Minibinder design against ribosomal RNA large subunit methyltransferase H

The binder covered a surface formed by two helices and the neighbouring loops of ribosomal RNA large subunit methyltransferase H from Candidatus Uhrbacteria. The helices presented mostly small side chains, notably alanine and valine, while the loops were more polar.

Target sequence: MYQFTIIHVGKLKTGPHQELVDGYLKRLTPYAVVELVEVKEEKFTSVQNRTRVLAIEADKIASVIPNDARPIVLDADGREPNSTELATWIDTLCEQQTQHLAFIVGGPLGLADVVKQSADKTFALSKQTYPHDLAIVMLTEQLYRSMTILAGKTYHY

Starting minibinder, 84 residues: NEALREFRREIMRIARPNPRLVRFVRSVIRDLRGATSNAARVRAIRKYMLRLRVMRLRNPEAGSELIDRLLRLFDRMIRELEAQ

This is the structural model for those sequences.
């Protein structure tokens, strides 16, 4: 059984996006244990610059990455796989002794370079930029789609 | 195993001047002793490399040279483990 930790910077607001995420998490239950971990977004002030804000967020991210998980960063500059390629990546990354992946979704300022450089893989949902909550919806949907592809279900075509 | 034992000694020696780094390195050593494969050891080392890089970013004056030396040793150990 796969294990997915989704580390996201910022609150997933109550409403339609949260309901969609919950729906995909429920559909994932036969294939994976999935946990969402919120990292508090750090506000930018005139005393702090972007780099310092991102470093504080990076510290929080680093503290919650599970020891047995392979980190994967979502970033628009990453590789943009189709759904079959994403499923293959997940299967390949989950080889050997662990099936635990930690997906990292940044806040409005993105992610510090040290976080991106630490990842086993970096991928993009699209070259286009999406709001934090919609990115989580898209990620959970694509994880579910990947599981159906790997299990030979008819959801994806 | 001999390379891993030497690595543990070297990272402690480098950390000794800084009590925060000593506590950090003790965590590294504990997790490496608990790991059951070289793949698990590499994952643990990479996680701690991220924490070192963040530590350097947040506190540039807090033994930046010592952190750089630790990072070089960590990188070397990863290469050793992957070659086995």
């Amino acid at each position: 059984m796969y294990q997915f930790t989704i580390i996201h910077v910022g609150k997933l607001k109550t409403g339609p996006h949260q309901e969609l995420v919950d729906g995909y998490l429920k559909r994932l239950t036969p294939y994976a244990v999935v946990e969402l971990v919120e990292v508090k977004e750090e506000k930018f002030t005139s005393v702090q610059n972007r780099t310092r804000v991102l470093a504080i967020e990076a510290d929080k991210i680093a503290s919650v990455i599970p020891n047995d998980a392979r980190p994967i960063v979502l970033d628009a500059d990453g590789r943009e796989p189709n759904s079959t390629e994403l499923a293959t990546w997940i299967d390949t990354l989950c080889e050997q002794q662990t099936q635990h992946l930690a997906f990292i979704v940044g806040g409005p300022l993105g992610l510090a370079d040290v976080v991106k450089q630490s990842a086993d893989k970096t991928f993009a949902l699209s070259k286009q930029t999406y709001p934090h909550d919609l990115a989580i919806v898209m990620l959970t949907e694509q994880l579910y789609r990947s599981m159906t592809i790997l299990a030979g279900k008819t959801y994806h075509y | 195993n001999e390379a891993l034992r030497e690595f543990r000694r070297e990272i402690m020696r480098i950390a000794r001047p800084n009590p925060r780094l000593v506590r950090f390195v003790r965590s590294v050593i504990r997790d490496l002793r608990g790991a059951t494969s070289n793949a698990a050891r590499v994952r643990a080392i990479r996680k701690y490399m991220l924490r070192l890089r963040v530590m350097r970013l947040r506190n540039p004056e807090a033994g930046s040279e010592l952190i750089d030396r630790l990072l070089r040793l960590f990188d070397r150990m990863i290469r050793e483990l992957e070659a086995q």

The starting design engaged the target mainly through its third helix. Binder Leu50, Arg53, Val54 and Leu57 lay across a patch that included target Ala55, Ala58, Ala62 and Val114. At one end, binder Arg58 formed a salt bridge with target Asp59. At the other, binder Asp31 and Lys47 hydrogen-bonded to target Asn67, and binder Arg43 rested on target Thr98.

Each round applied a set of swaps to the incumbent, the best design up to that point. All structures and outcomes described here were computed, with the modelled interface as the basis for comparison, and none was measured.

1. When K47E+L50F+L57M was modelled, the complex was strongly destabilized. No reliable binding pose emerged, and the starting design stayed. Binder Lys47 had hydrogen-bonded to target Asn67, Leu50 had sat against target Ala62, Val114 and Ser118, and Leu57 had met target Ala55. The reversed charge at 47 and the bulky ring at 50 were both plausible causes, but their effects could not be separated.

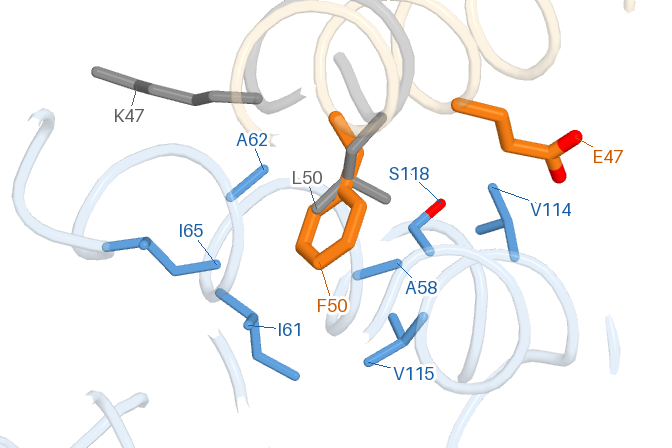
L50F and K47E near target Ala62, Ile65, Val114 and Ser118, with old side chains gray, new ones orange and target residues blue. Dashes in these pictures mark polar contacts in a single prediction; some don't hold up in repeat predictions, and the text doesn't count them.

2. Per the model, A40S+R43M+K47R+R53P probably impaired recognition of the target severely. The variant could not be placed with confidence and was dropped. Binder Arg43, Lys47 and Arg53 had contacted target Thr98, Asn67 and Val114, respectively, while binder Ala40 had no lasting partner. Proline lacks the backbone hydrogen that helical bonding needs, so R53P may have distorted the binding helix itself.

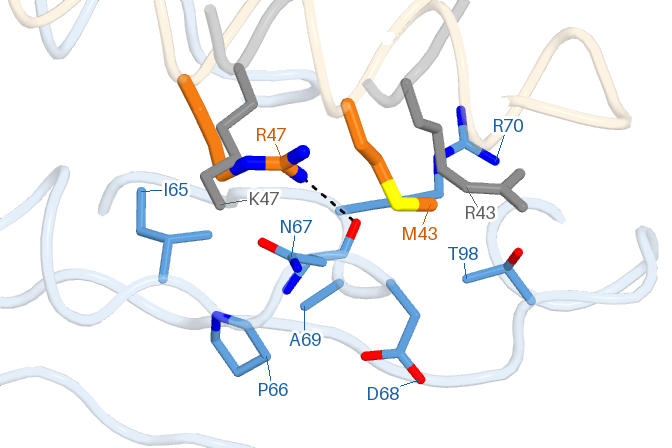
R43M and K47R beside target Asn67, Arg70 and Thr98.

3. S37Q+R53W in the binder likely gave a far poorer predicted binder than the incumbent. Its position on the target was unresolved, and the starting design remained. Binder Ser37 lay in a loop without steady target contact, whereas Arg53 had leaned on target Val114. Tryptophan was therefore the likelier culprit, since its rigid rings may not have fitted where a flexible arginine did.

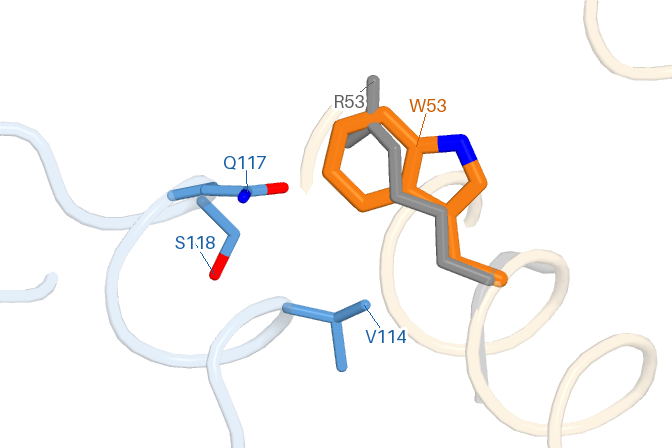
R53W beside target Val114, Gln117 and Ser118.

4. The verdict on V22G+A40K was improved predicted binding, and both swaps entered the incumbent. Binder position 22 stayed clear of the target, and the new Lys40 only grazed target Asn67. Elsewhere, binder Lys47 gained a hydrogen bond to the backbone of target Ile65, and binder Arg43 reached target Ala69, though it also neared the like charge of target Arg70. Binder Arg58 lost its packing against target Asp59. A closer fit along the target loop may have explained the gain.

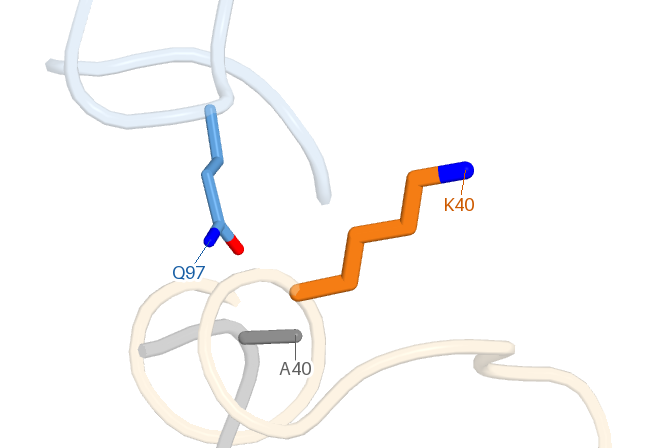
A40K shown with target Gln97.

5. Under P17A+A44T+R51K+R58L, modelled binding was better, and all four swaps were carried forward. Binder Leu58 gave up arginine's salt bridge to target Asp59 but stayed against target Ala55, and its backbone hydrogen-bonded to target Arg52. Binder Lys51 kept contact with target Ala62 and added a hydrogen bond to target Ser63. Target Asn67 lay closer against binder Asp31 but only brushed Thr44, and binder position 17 remained outside the interface. The salt bridge thus appeared dispensable, although no single swap could be credited.

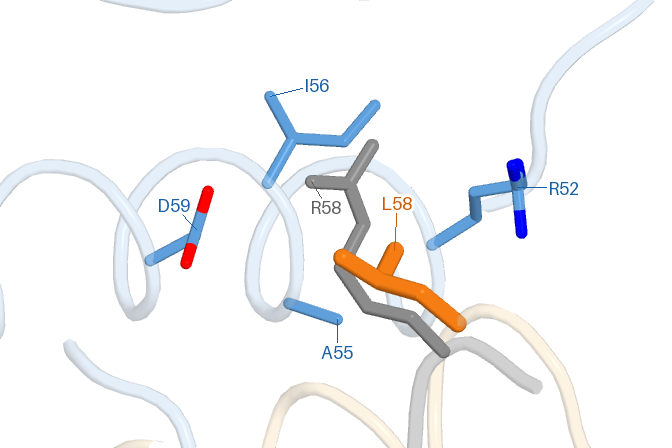
R58L among target Arg52, Ala55, Ile56 and Asp59.

6. When D31S+K40D+L50M was modelled, the complex was greatly destabilized, and the swaps were discarded. The shorter binder Ser31 lost the hydrogen bond to target Asn67. Binder Asp40 lost lysine's light contact with target Asn67 and Asp68, perhaps because the two aspartates repelled each other. Binder Met50 stayed in the nonpolar patch but exchanged target Val114 for Ile65. Any of the three could have contributed.

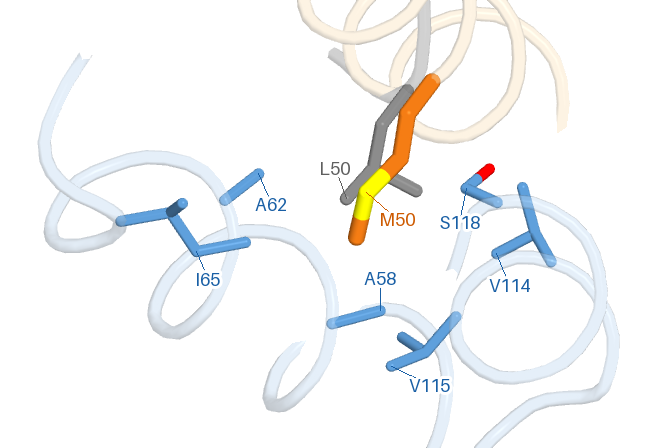
L50M among target Ala62, Ile65, Val114, Val115 and Ser118.

7. Per the model, M12L+R43A+K51R+D75E probably impaired recognition, so the incumbent stood. Binder Arg51 lost the hydrogen bond to target Ser63 and scarcely reached target Ala62. Binder Ala43 traded target Thr98 for Asp68, and binder Asp31 loosened against target Asn67. Binder Lys40 gained a salt bridge to target Asp68 and a hydrogen bond to the backbone of target Thr98, which apparently did not compensate. Binder positions 12 and 75 had no lasting target contacts.

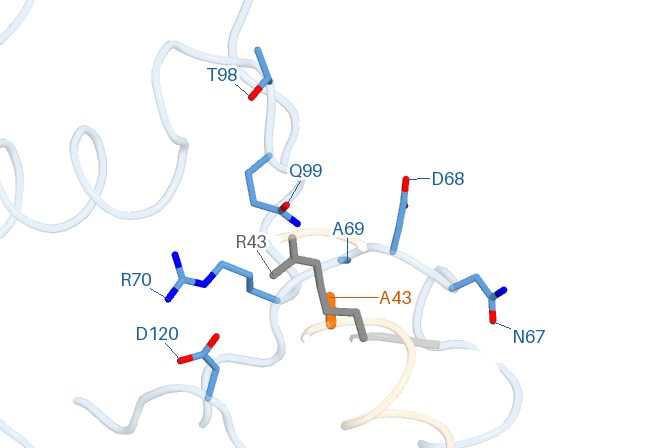
R43A near target Asp68, Ala69, Arg70 and Thr98.

8. S37I+K47E likely made a far poorer binder than the incumbent in the prediction, and was set aside. No dependable pose was found. Binder Lys47 had donated hydrogen bonds to target Asn67 and the backbone of target Ile65, which a charged glutamate cannot do. Because binder Ser37 had no steady target contact, the result pointed mainly to the loss of Lys47.

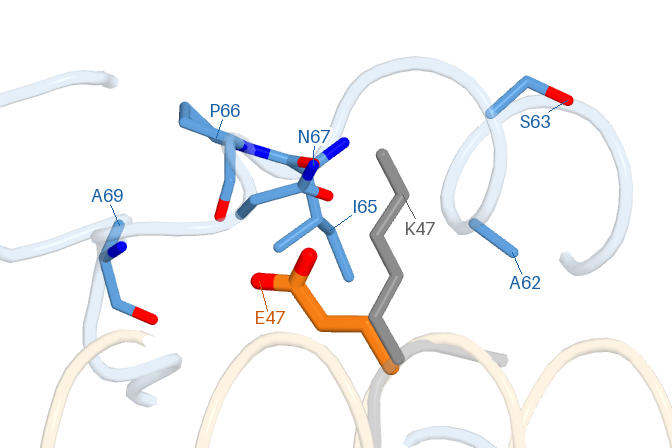
K47E near target Ile65, Pro66 and Asn67, with the variant laid onto the earlier design's pose.

9. The verdict on R43A+V54I was sharply reduced predicted binding, and neither swap was kept. Binder Ala43 touched target Asp68 and Ala69 but lost target Arg70 and Thr98. Binder Ile54 met target Ala58 and Asp59, just as valine had. Binder Lys40 even gained a salt bridge to target Asp68, and Thr44 a hydrogen bond to the backbone of target Asn67. Isoleucine may have crowded a close fit, but the contacts did not explain so large a loss.

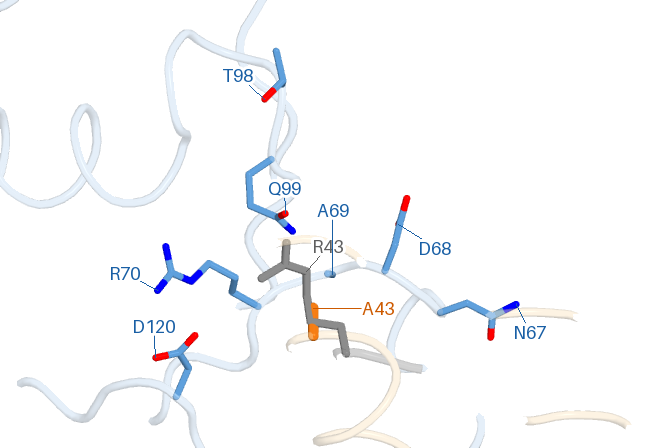
R43A beside target Asn67, Asp68, Ala69, Arg70 and Thr98.

10. Under L50Q+K51E+V54A+L57F, computed binding was much worse. The variant had no trustworthy pose, and the incumbent held. Binder Leu50 had nestled among target Ala62, Val114, Val115 and Ser118, a largely nonpolar setting that probably suited glutamine poorly. The other swaps put an acid near target Asp59, shrank the side chain over target Ala58 and enlarged the one against target Ala55 and Val114, so no single cause could be isolated.

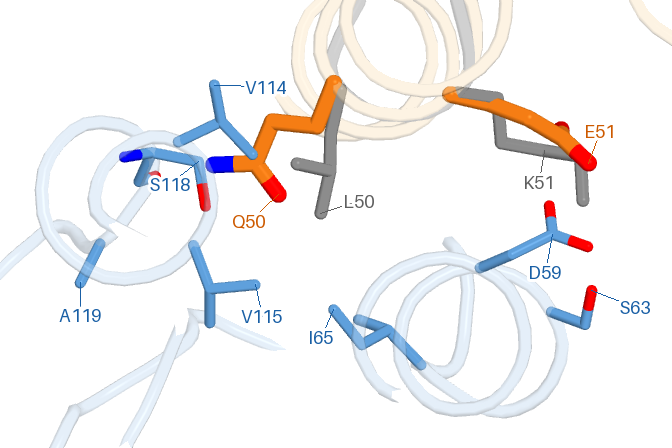
L50Q and K51E near target Asp59, Ser63, Val114 and Ser118, with the variant laid onto the earlier design's pose.

11. When A35Q+R43Q+M55F was modelled, the complex was stabilized, and this variant became the incumbent. Binder Gln43 lay against target Asp68, Ala69 and Arg70, giving up target Thr98. A neutral amide plausibly filled this polar site without setting a positive charge beside target Arg70. Binder Lys40 settled against target Asp68, and binder Thr44 hydrogen-bonded to the backbone of target Asn67 through both side chain and backbone. Binder Gln35 only skimmed that loop and Phe55 made no steady target contact, though either might have helped indirectly.

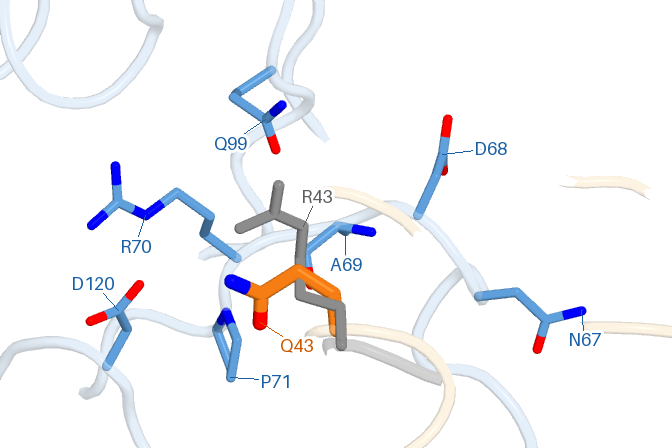
R43Q among target Asn67, Asp68, Ala69 and Arg70.

12. Per the model, R5E+V54I+L57Q probably impaired recognition, and the swaps were dropped. Binder Gln57 kept target Ala55 but lost target Val114, which binder Ile54 and Arg53 now touched. Binder Leu58 slipped off target Ile56, and a salt bridge from binder Arg46 to target Asp120 disappeared. Binder position 5 was outside the interface. Extra bulk at 54, polarity at 57 or both may have shifted the helix.

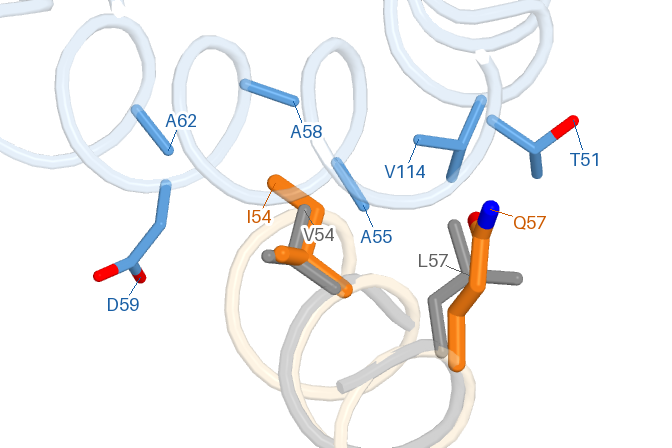
V54I and L57Q near target Ala55, Ala58, Asp59 and Val114.

13. With I29V+K51R+L57Q, the modelled binder was likely far poorer than the incumbent, which stayed. Again binder Gln57 lost target Val114 and binder Leu58 lost target Ile56, suggesting that leucine at 57 helped seat this end of the helix. Binder Arg51 still met target Ala62, and position 29 had no steady target contact, so their share of the loss was unclear.

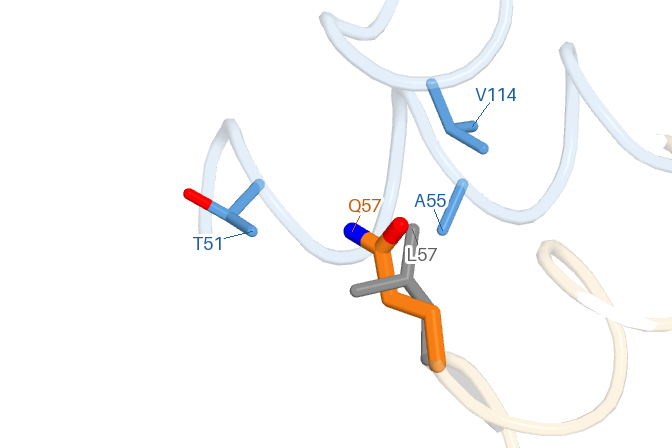
L57Q beside target Thr51, Ala55 and Val114.

14. The verdict on M12L+K51R was reduced predicted binding, leaving the incumbent unchanged. Binder position 12 stayed off the target, and Arg51 rested on target Ala62 as lysine had, so the contacts offered no explanation. Together with rounds 7 and 13, the result suggested a preference for lysine at 51, although K51R never appeared alone.

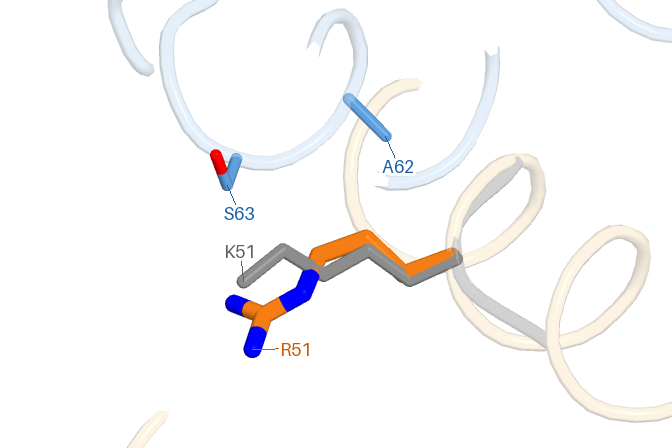
K51R next to target Ala62 and Ser63.

15. Under Q35T+K47E+L50I+L58Y, predicted binding was far worse. The model found no convincing placement, and the variant was rejected. As in rounds 1 and 8, glutamate removed the binder's Lys47 donor from the target loop. Branching next to the backbone at binder position 50, or a large ring at 58 against target Ala55, Ile56 and Asp59, may have added to the damage. Binder Gln35 had made only glancing contact.

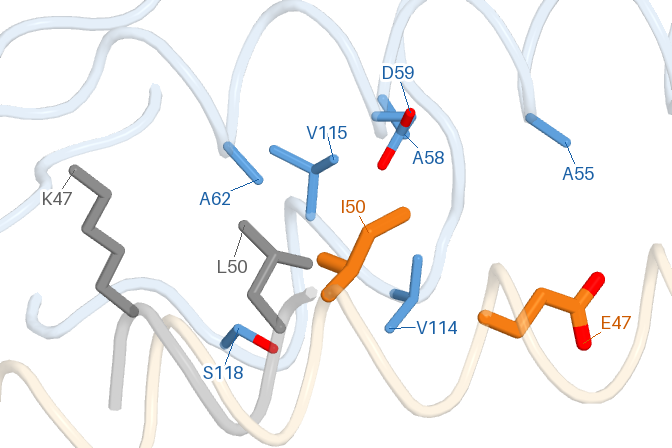
L50I and K47E shown with target Ala62, Val114, Val115 and Ser118.

16. When D31T+Q43L+K47P was modelled, the complex was heavily destabilized, and the incumbent was retained. Binder Thr31 and Pro47 both lost their hydrogen bonds to target Asn67. Pro47 still touched target Ile65 but no longer bonded to its backbone, and may also have bent the binder helix. Binder Leu43 exchanged target Asp68 and Ala69 for Thr98, and binder Lys40 came away from target Asp68. Much of the hold on the loop thus seemed to go at once.

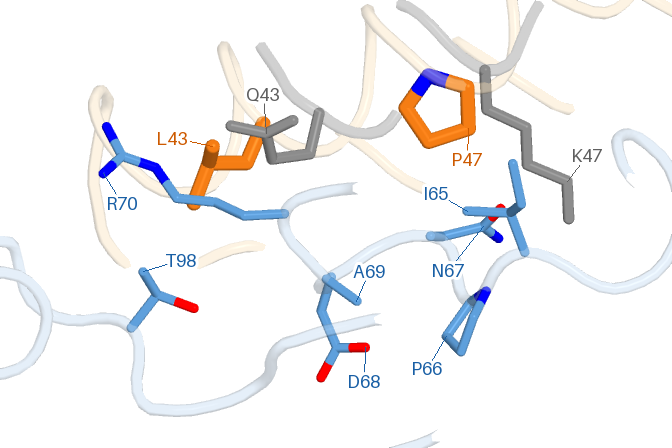
Q43L and K47P beside target Ile65, Asn67, Arg70 and Thr98.

17. Per the model, K40P+R46I+V54A probably impaired recognition severely, and the swaps were not adopted. Binder Ile46 lost the salt bridge to target Asp120 and merely brushed target Ser118. Binder Pro40 and Ala54 kept their partners, but packing was lost between binder Lys47 and target Asn67 and between binder Leu58 and target Asp59. New bonds from binder Lys51 to target Asp59 and Ser63 apparently could not offset the missing charge pair, the smaller side chain at 54 and a proline in the helix.

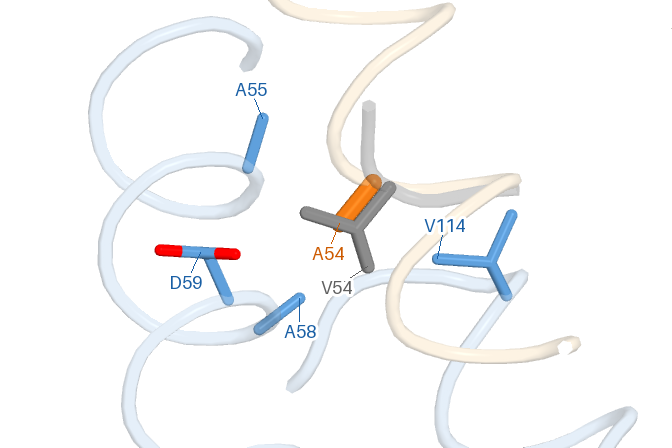
V54A among target Ala55, Ala58, Asp59 and Val114.

The best design was the incumbent from round 11, which carried P17A+V22G+A35Q+A40K+R43Q+A44T+R51K+M55F+R58L. It was predicted to bind far better than the starting design, and its interface was modelled with confidence.

Final sequence: NEALREFRREIMRIARANPRLGRFVRSVIRDLRGQTSNAKRVQTIRKYMLKLRVFRLLNPEAGSELIDRLLRLFDRMIRELEAQ

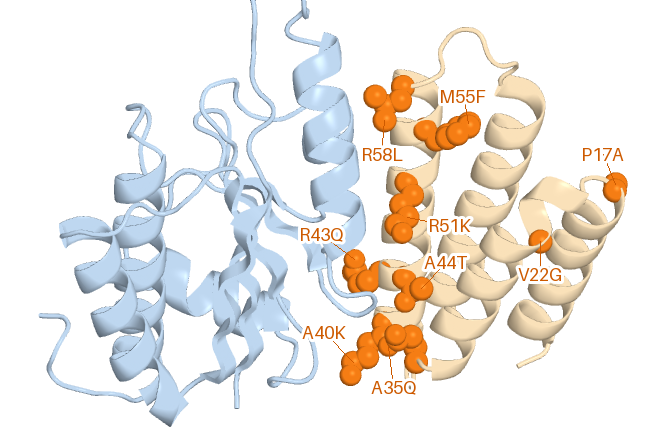
The whole final complex, with the target pale blue, the binder pale orange and side chains that differ from the start as orange spheres.

The predictions favoured a binder helix with closely fitted aliphatic side chains facing the target helices. Binder Leu50 sat among target Ala62, Val114, Val115 and Ser118, Val54 covered target Ala58 and Asp59, and the binder's Leu57 and Leu58 shared target Ala55. Beside them, lysine fared better than arginine at binder position 51.

Along the target loops, the predictions favoured polar partners. Binder Lys47 bonded to target Ile65 and Asn67, with binder Asp31 and Thr44 also holding that asparagine. Binder Lys40 and the neutral Gln43 lay against target Asp68, and binder Arg46 paired with target Asp120.

Because swaps always came in groups, these preferences remained inferences. The clearest things to avoid were replacing binder Lys47 or Leu50 and putting proline in the binding helix, each of which always came with a large predicted loss. The predictions also disfavoured resizing Val54, making position 57 polar and giving up the Asp31 hydrogen bond.